Side-chain changes in a minibinder against a bacterial acyltransferase

The target is a bacterial acyltransferase, possibly a single domain of the enzyme. Its site consists mainly of a strand near the start of the chain and the loops at either end. The binder is an 86-residue minibinder. All structures and binding outcomes here are computed predictions, and none has been measured.

Target sequence: MGAWSFLGNGVEIDCQGNITIGSHVLISPGCFITDHNHGTLADKRIDQQSCIAADIVIGDDVWLGTRSVILPGVTIGEGAVIAAGAVVNRDVHRYTVVAGIPARRIGQRDGKK

Starting binder: QPRRILRVKELADGRQVVIDVEAPLGVPSSAVNAALREANRGVAAGEVSPEFDAARPPDRPLSPAEERLREAARRGISVRAERLPQ

Predicted complex (target, then binder):
Amino acid sequence: MGAWSFLGNGVEIDCQGNITIGSHVLISPGCFITDHNHGTLADKRIDQQSCIAADIVIGDDVWLGTRSVILPGVTIGEGAVIAAGAVVNRDVHRYTVVAGIPARRIGQRDGKK
Amino acid sequence: QPRRILRVKELADGRQVVIDVEAPLGVPSSAVNAALREANRGVAAGEVSPEFDAARPPDRPLSPAEERLREAARRGISVRAERLPQ
Repeated sequence: MGAWSFLGNGVEIDCQGNITIGSHVLISPGCFITDHNHGTLADKRIDQQSCIAADIVIGDDVWLGTRSVILPGVTIGEGAVIAAGAVVNRDVHRYTVVAGIPARRIGQRDGKK
Repeated sequence: QPRRILRVKELADGRQVVIDVEAPLGVPSSAVNAALREANRGVAAGEVSPEFDAARPPDRPLSPAEERLREAARRGISVRAERLPQ
């Protein structure tokens, strides 16, 4: 994790592959970041199926709002803002503001692309 | 690939502790999650040191909670706690 990053109370990072977090990242309280899921084939209980990992990359100067969730395989571009409570299941462009479940673009940061 | 879980616990005095649990593939997720919950509860209650590593030889008497976490390490579930700087 890069220099000057902040992790709020109750943040949990659950990693089976690779989760990369840049510098000056603000991870607000209660955020959950996971890079894997169980398999869901119907012929076994879910707890008996191996997990499937997909890497996560969080760029520099990103703000993860309170209790947001980052799902496997997501790249969050530099300067992005993830609103509180958002569930991010696909890449977020740099300097983009996303919100909701699933997260959707709702704007961009002022003064930048 | 080993599974690794980091969880941040804020203590009553406002200091933060990172709880770091690592286990090889093949250890059931329920066992890994139980170790994490036990470590988190123990740190919050003052029963597990915020500077604890279940894999290191002890340099002091361990609490019952710390002994249980050390026993989990013998089954491959490595538990550490580390206090973050203010």

The binder's first strand pairs with the target strand through backbone hydrogen bonds: binder Arg4 to target Cys15, binder Leu6 to target Ile13, and binder Val8 to target Gly10 and Val11. Alongside these, binder Arg3 and Arg7 form salt bridges with target Asp14 and Glu12, respectively. Each step is made on, and compared with, the best design so far, called the template.

Step 1. R3Y + K9L gives a predicted loss of binding. Both positions lie in the binder's first strand, where Arg3 pairs with target Asp14 and rests against target Gln16, while Lys9 only grazes target Asn9. The variant cannot be placed reliably on the target, so its contacts are unknown. Tyrosine lacks the charge for the salt bridge, a plausible cause, although this step does not separate the two changes. Neither is kept.

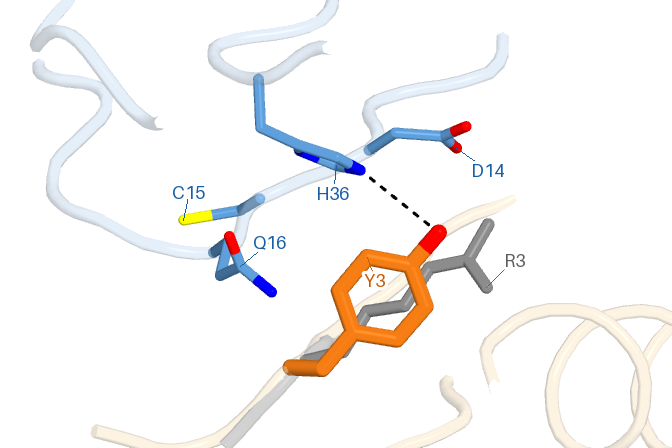
R3Y beside target Asp14, Cys15, Gln16 and His36, with the old side chain in gray, the new one in orange and target residues in blue. Throughout, dashed lines are the polar contacts of just the one model drawn; the discussion ignores those that don't recur across predictions.

Step 2. P2L + V8L is predicted to diminish binding. In the template's first strand, Pro2 hardly reaches target Cys15 and Gln16, whereas Val8 nestles against target Leu7, Gly8 and Val11. No dependable binding mode emerges for the variant. Position 8 is the likelier source of trouble, given its closer involvement with the target, and the template stays as it is.

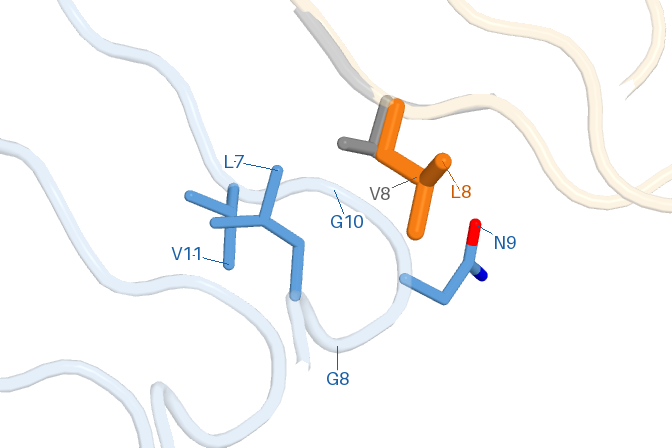
V8L with the target stretch from Leu7 to Val11.

Step 3. R7K + V8I leaves predicted binding about the same. Binder Lys7 retains the salt bridge to target Glu12 and also lies against that residue. Binder Ile8 preserves the backbone hydrogen bonds and the contact with target Leu7 and Gly8, while its packing shifts from target Val11 to Asn9. Keeping a positive charge at one position and a strand-favoring, beta-branched side chain at the other probably explains the tolerance. The changes are not adopted.

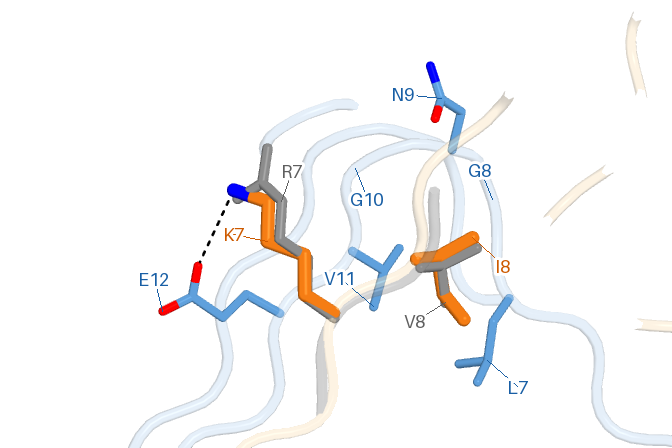
R7K + V8I along target residues Leu7 to Glu12.

Step 4. Q16L + D20V, both in the binder's second strand, brings a predicted gain. Binder Gln16 hydrogen-bonds to the backbone of target Leu7, and the leucine that replaces it leans on target Asn9 instead. Position 20 has no lasting target contact as either aspartate or valine. Elsewhere, binder Gln1 picks up a hydrogen bond to the backbone of target Gly17. The new contacts may help, or valine may steady the strand, but neither change can be credited alone. This variant becomes the template.

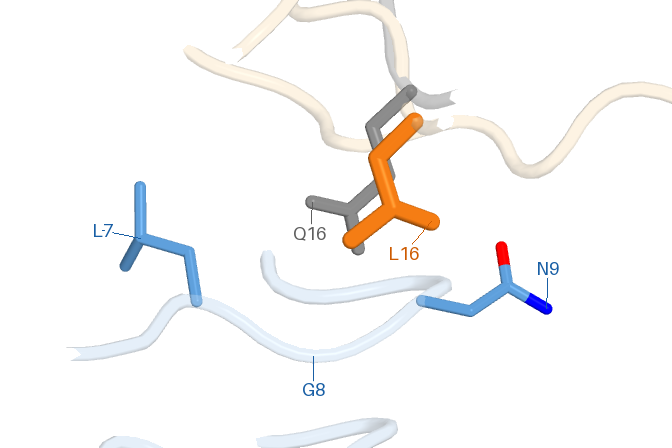
Q16L next to target Leu7, Gly8 and Asn9.

Step 5. K9L alone is predicted to boost binding. Lysine and leucine at this binder position both just brush target Asn9, so the contacts do not explain the gain. The result does point to R3Y as the harmful change in step 1, although the template has changed since then. Leu9 is carried forward.

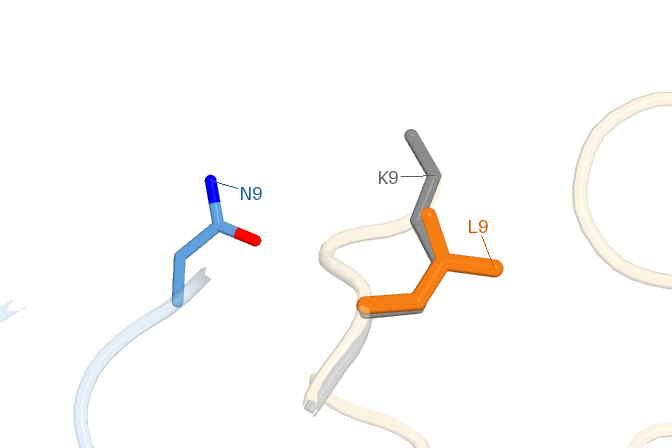
K9L near target Asn9.

Step 6. With L25S, predicted binding is essentially unchanged. Leu25, in a binder loop, lies against target Gln16, and the smaller, polar serine makes no persistent contact. That patch of packing therefore seems to contribute little. The template keeps Leu25.

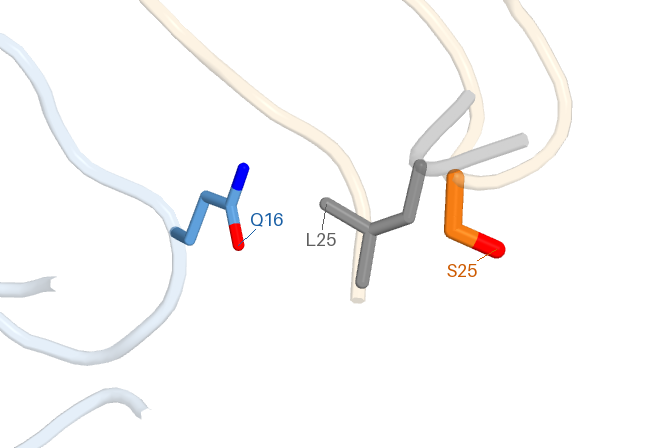
L25S and target Gln16.

Step 7. R4F + R7Y produces a large predicted loss. Binder Phe4 keeps the backbone hydrogen bond to target Cys15 and adds packing against it. Binder Tyr7 lies over target Gly10 and Glu12 but cannot form the salt bridge that Arg7 makes with Glu12. Binder Leu16 also loses touch with target Asn9. The added aromatic contact apparently fails to make up for what is lost, though either change could be responsible. Both are dropped.

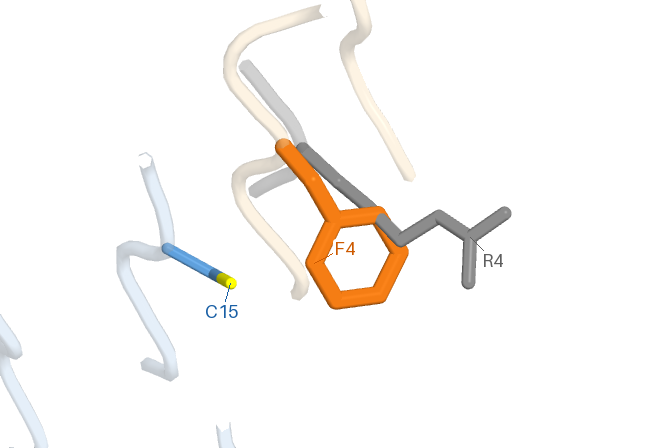
R4F alongside target Cys15.

Step 8. R3K is predicted to diminish binding sharply. Like the arginine, binder Lys3 pairs with target Asp14 and touches target Gln16, and it even adds a hydrogen bond to target His36. Farther away, the contact between binder Leu16 and target Asn9 disappears. The local contacts do not account for so large a drop, but it suggests that arginine's reach or its flat guanidinium group matters in addition to its charge. Arg3 stays.

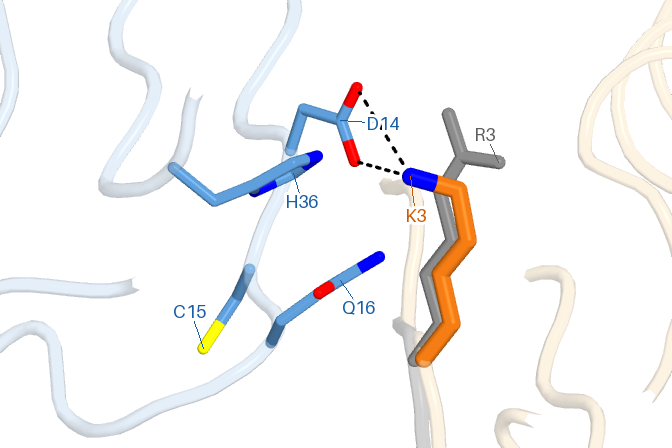
R3K among target Asp14, Cys15, Gln16 and His36.

Step 9. R56E makes no appreciable difference to predicted binding. This binder loop position has no stable contact with the target before or after, which is probably why even a charge reversal is tolerated. The template is unchanged.

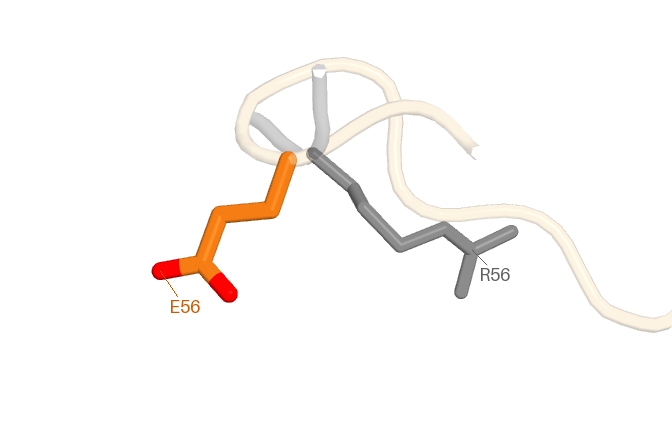
R56E, with no target residue near enough to be drawn.

Step 10. R3L + I5Y leads to a large predicted loss. In the template, binder Ile5 lies across target Glu12 and Asp14, next to the salt bridge made by binder Arg3. The variant's position on the target is too uncertain for contacts to be read. Leucine removes the charge that faces target Asp14 and tyrosine adds bulk beside it, and either could unsettle the paired strands. Neither change is retained.

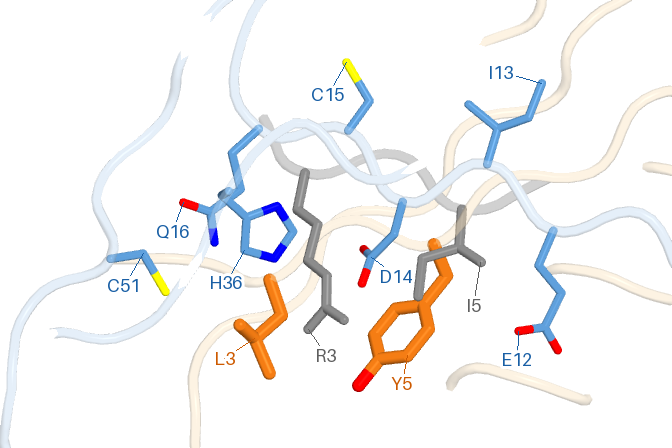
R3L + I5Y with target Glu12 to Gln16, His36 and Cys51.

Step 11. P2A + P85R yields a large predicted gain. Binder Ala2 skims target Cys15 and Gln16 just as the proline does, and loop position 85 has no sustained target contact in either form. The new contacts come from the neighboring binder Gln86, which settles against target Phe6 and hydrogen-bonds to the backbone of target Leu7. Proline restricts the backbone, so replacing it at position 85 may free the tail to reach this loop, but a contribution from P2A cannot be excluded. Both changes enter the template.

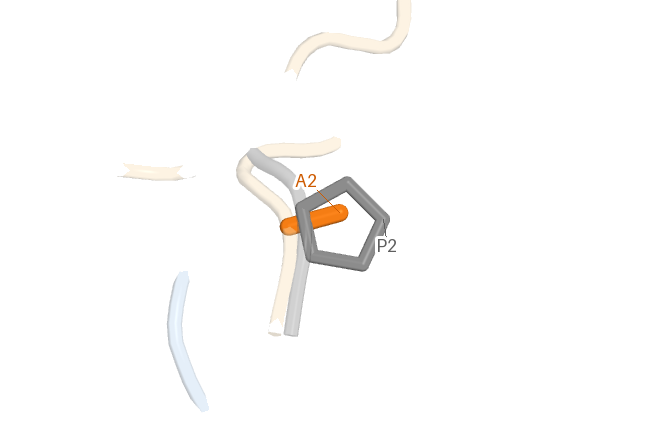
P2A, with no target residue within drawing distance.

Step 12. V8L by itself is predicted to diminish binding greatly. Binder Val8 fits against target Leu7, Gly8, Asn9 and Val11, and with leucine there the binder has no trustworthy placement. Isoleucine, tolerated in step 3, is the same size as leucine, so shape and strand preference are likelier explanations than volume. This change could also account for the loss in step 2. Val8 is retained.

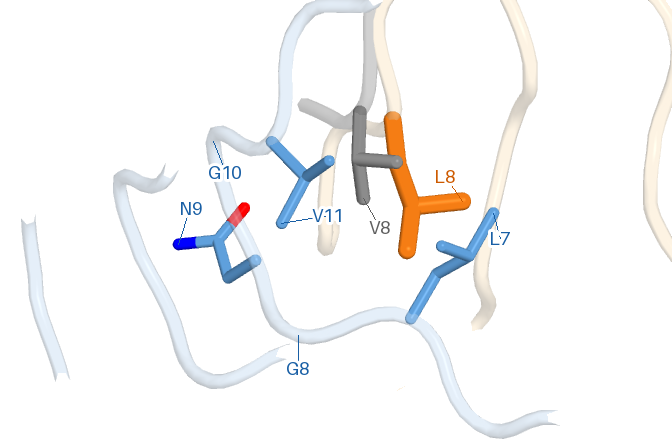
V8L facing target Leu7, Gly8, Asn9, Gly10 and Val11.

Step 13. For L9Y + Q86D, the outcome is a large predicted loss. Binder Tyr9, like Leu9, makes only glancing contact with target Asn9. Binder Asp86 gives up the glutamine's packing against target Phe6 and Leu7 and its hydrogen bond to the Leu7 backbone, while binder Leu6 gains contact with target Ile13. Aspartate is shorter, charged and has no amide to donate a hydrogen bond, so release of the tail is a reasonable explanation, though L9Y may share the blame. Both are discarded.

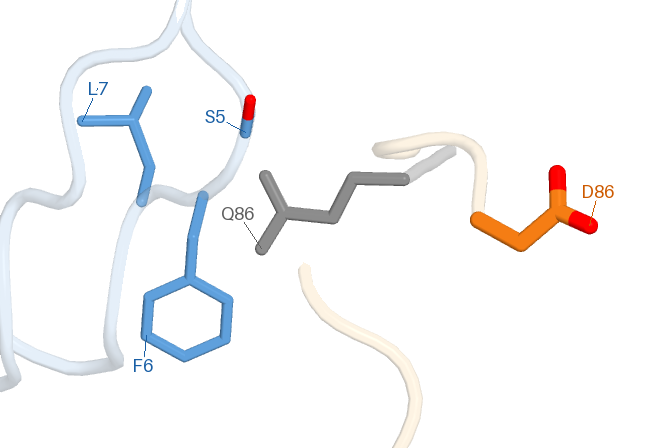
Q86D by target Ser5, Phe6 and Leu7.

Step 14. I5M causes a steep predicted loss. Binder Ile5 spans target Glu12 and Asp14, whereas methionine touches only Asp14. Both side chains are hydrophobic, but the flexible, unbranched methionine probably covers this surface less well and does less to hold the strand in shape. The template keeps Ile5.

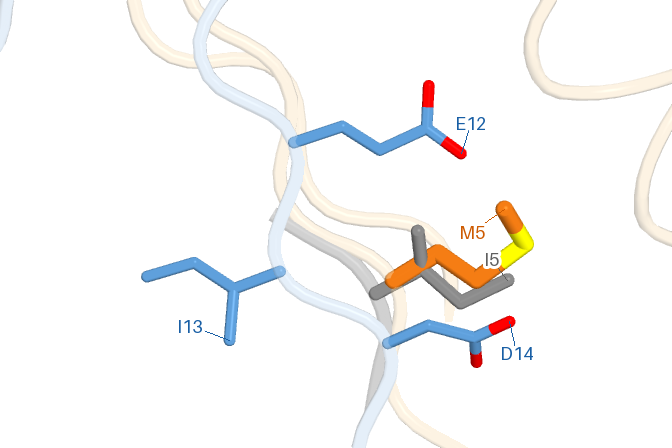
I5M opposite target Glu12, Ile13 and Asp14.

Step 15. R3V is predicted to diminish binding severely. The variant finds no reliable arrangement on the target. Valine suits a strand, but it is short and uncharged, so it cannot reproduce the salt bridge from binder Arg3 to target Asp14 and may fall short of target Gln16. This agrees with the losses in the variants carrying tyrosine, lysine or leucine here, and the change is dropped.

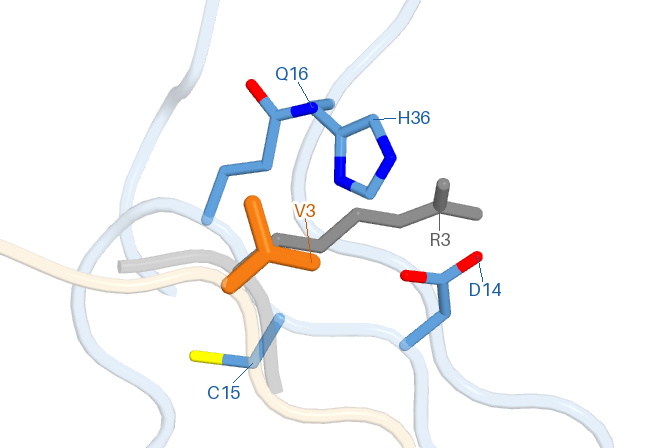
R3V laid onto the template's pose, with target Asp14, Cys15, Gln16 and His36.

Step 16. A2L + V8W results in a large predicted loss. Binder position 2 stays at the fringe of target Cys15 and Gln16. Binder Trp8 keeps the backbone hydrogen bonds and still touches target Leu7 and Val11, but it trades target Gly8 and Asn9 for Ile13. Target Asn9 also loses a hydrogen bond from binder Glu10 and its contact with binder Leu16, and binder Gln86 comes away from target Phe6. The bulky ring plausibly disturbs the fit along this loop, although its effect is not separated from that of A2L. The template stands.

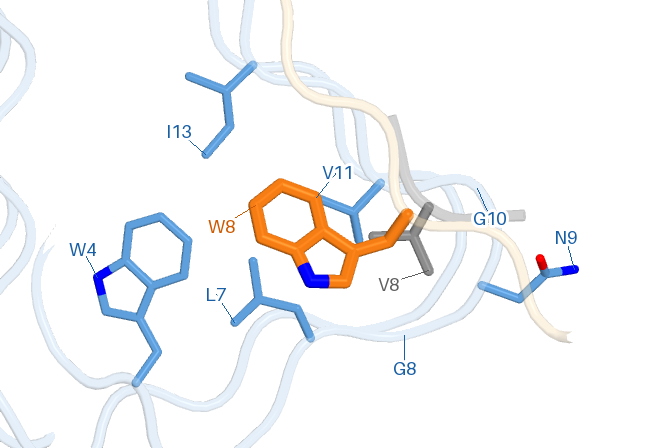
V8W with target Trp4, Leu7 to Val11, and Ile13.

Step 17. E10D gives a large predicted loss. Glu10, in the binder's first strand, lies against target Asn9 and holds it through both backbone and side-chain hydrogen bonding. Aspartate keeps the packing and the backbone bond but loses the side-chain bond. The charge is the same, so the likely cause is a side chain one methylene too short. Glu10 stays.

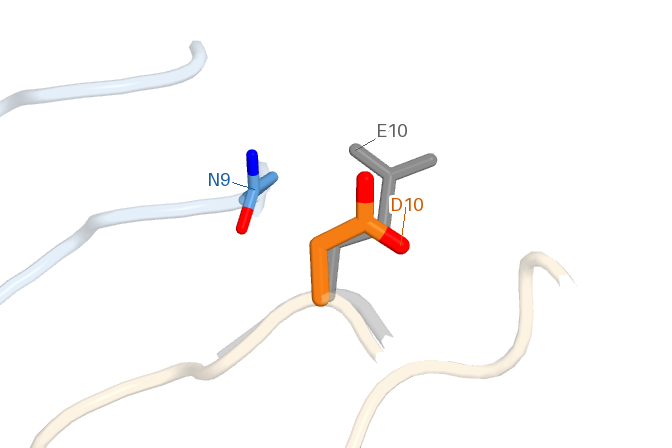
E10D beside target Asn9.

The best design overall is the template from step 11. It carries P2A + K9L + Q16L + D20V + P85R and shows a large predicted gain over the starting binder, with a confidently modelled interface.

Final binder: QARRILRVLELADGRLVVIVVEAPLGVPSSAVNAALREANRGVAAGEVSPEFDAARPPDRPLSPAEERLREAARRGISVRAERLRQ

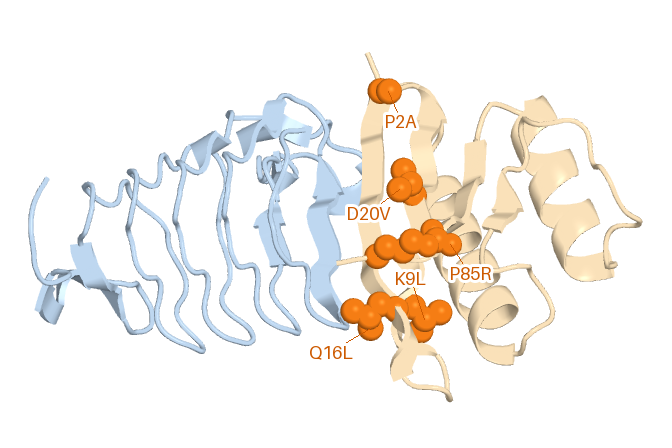
The whole final complex, with the target in pale blue, the binder in pale orange and side chains that differ from the start as orange spheres.

For this target, the predictions favor a binder strand whose backbone, at positions 4, 6 and 8, pairs with the target between Gly10 and Cys15. Along that strand they favor arginine at position 3 to meet target Asp14, and isoleucine at position 5 to span target Glu12 and Asp14. Position 7 appears to need a positive charge facing target Glu12, from either arginine or lysine. Position 8 suits a beta-branched valine or isoleucine, and position 10 a glutamate long enough to hydrogen-bond to target Asn9.

The favored design also covers the target loop from Phe6 to Asn9, using binder Leu16, Leu84 and Gln86. Leucine is preferred to lysine at binder position 9 for reasons the contacts do not reveal, while Q16L + D20V and P2A + P85R are supported only as pairs. Binder loop positions 25 and 56 tolerate the changes tried.

The predictions argue against replacing binder Arg3 or putting leucine at position 8. Less certainly, because these changes come in pairs, they disfavor aromatic rings at positions 4, 5, 7, 8 and 9 and aspartate at position 86. Similar chemistry is no guarantee at this site: R3K, I5M, V8L and E10D each preserve charge or hydrophobicity, yet each brings a large predicted loss, so side-chain length and branching deserve as much attention as chemical class.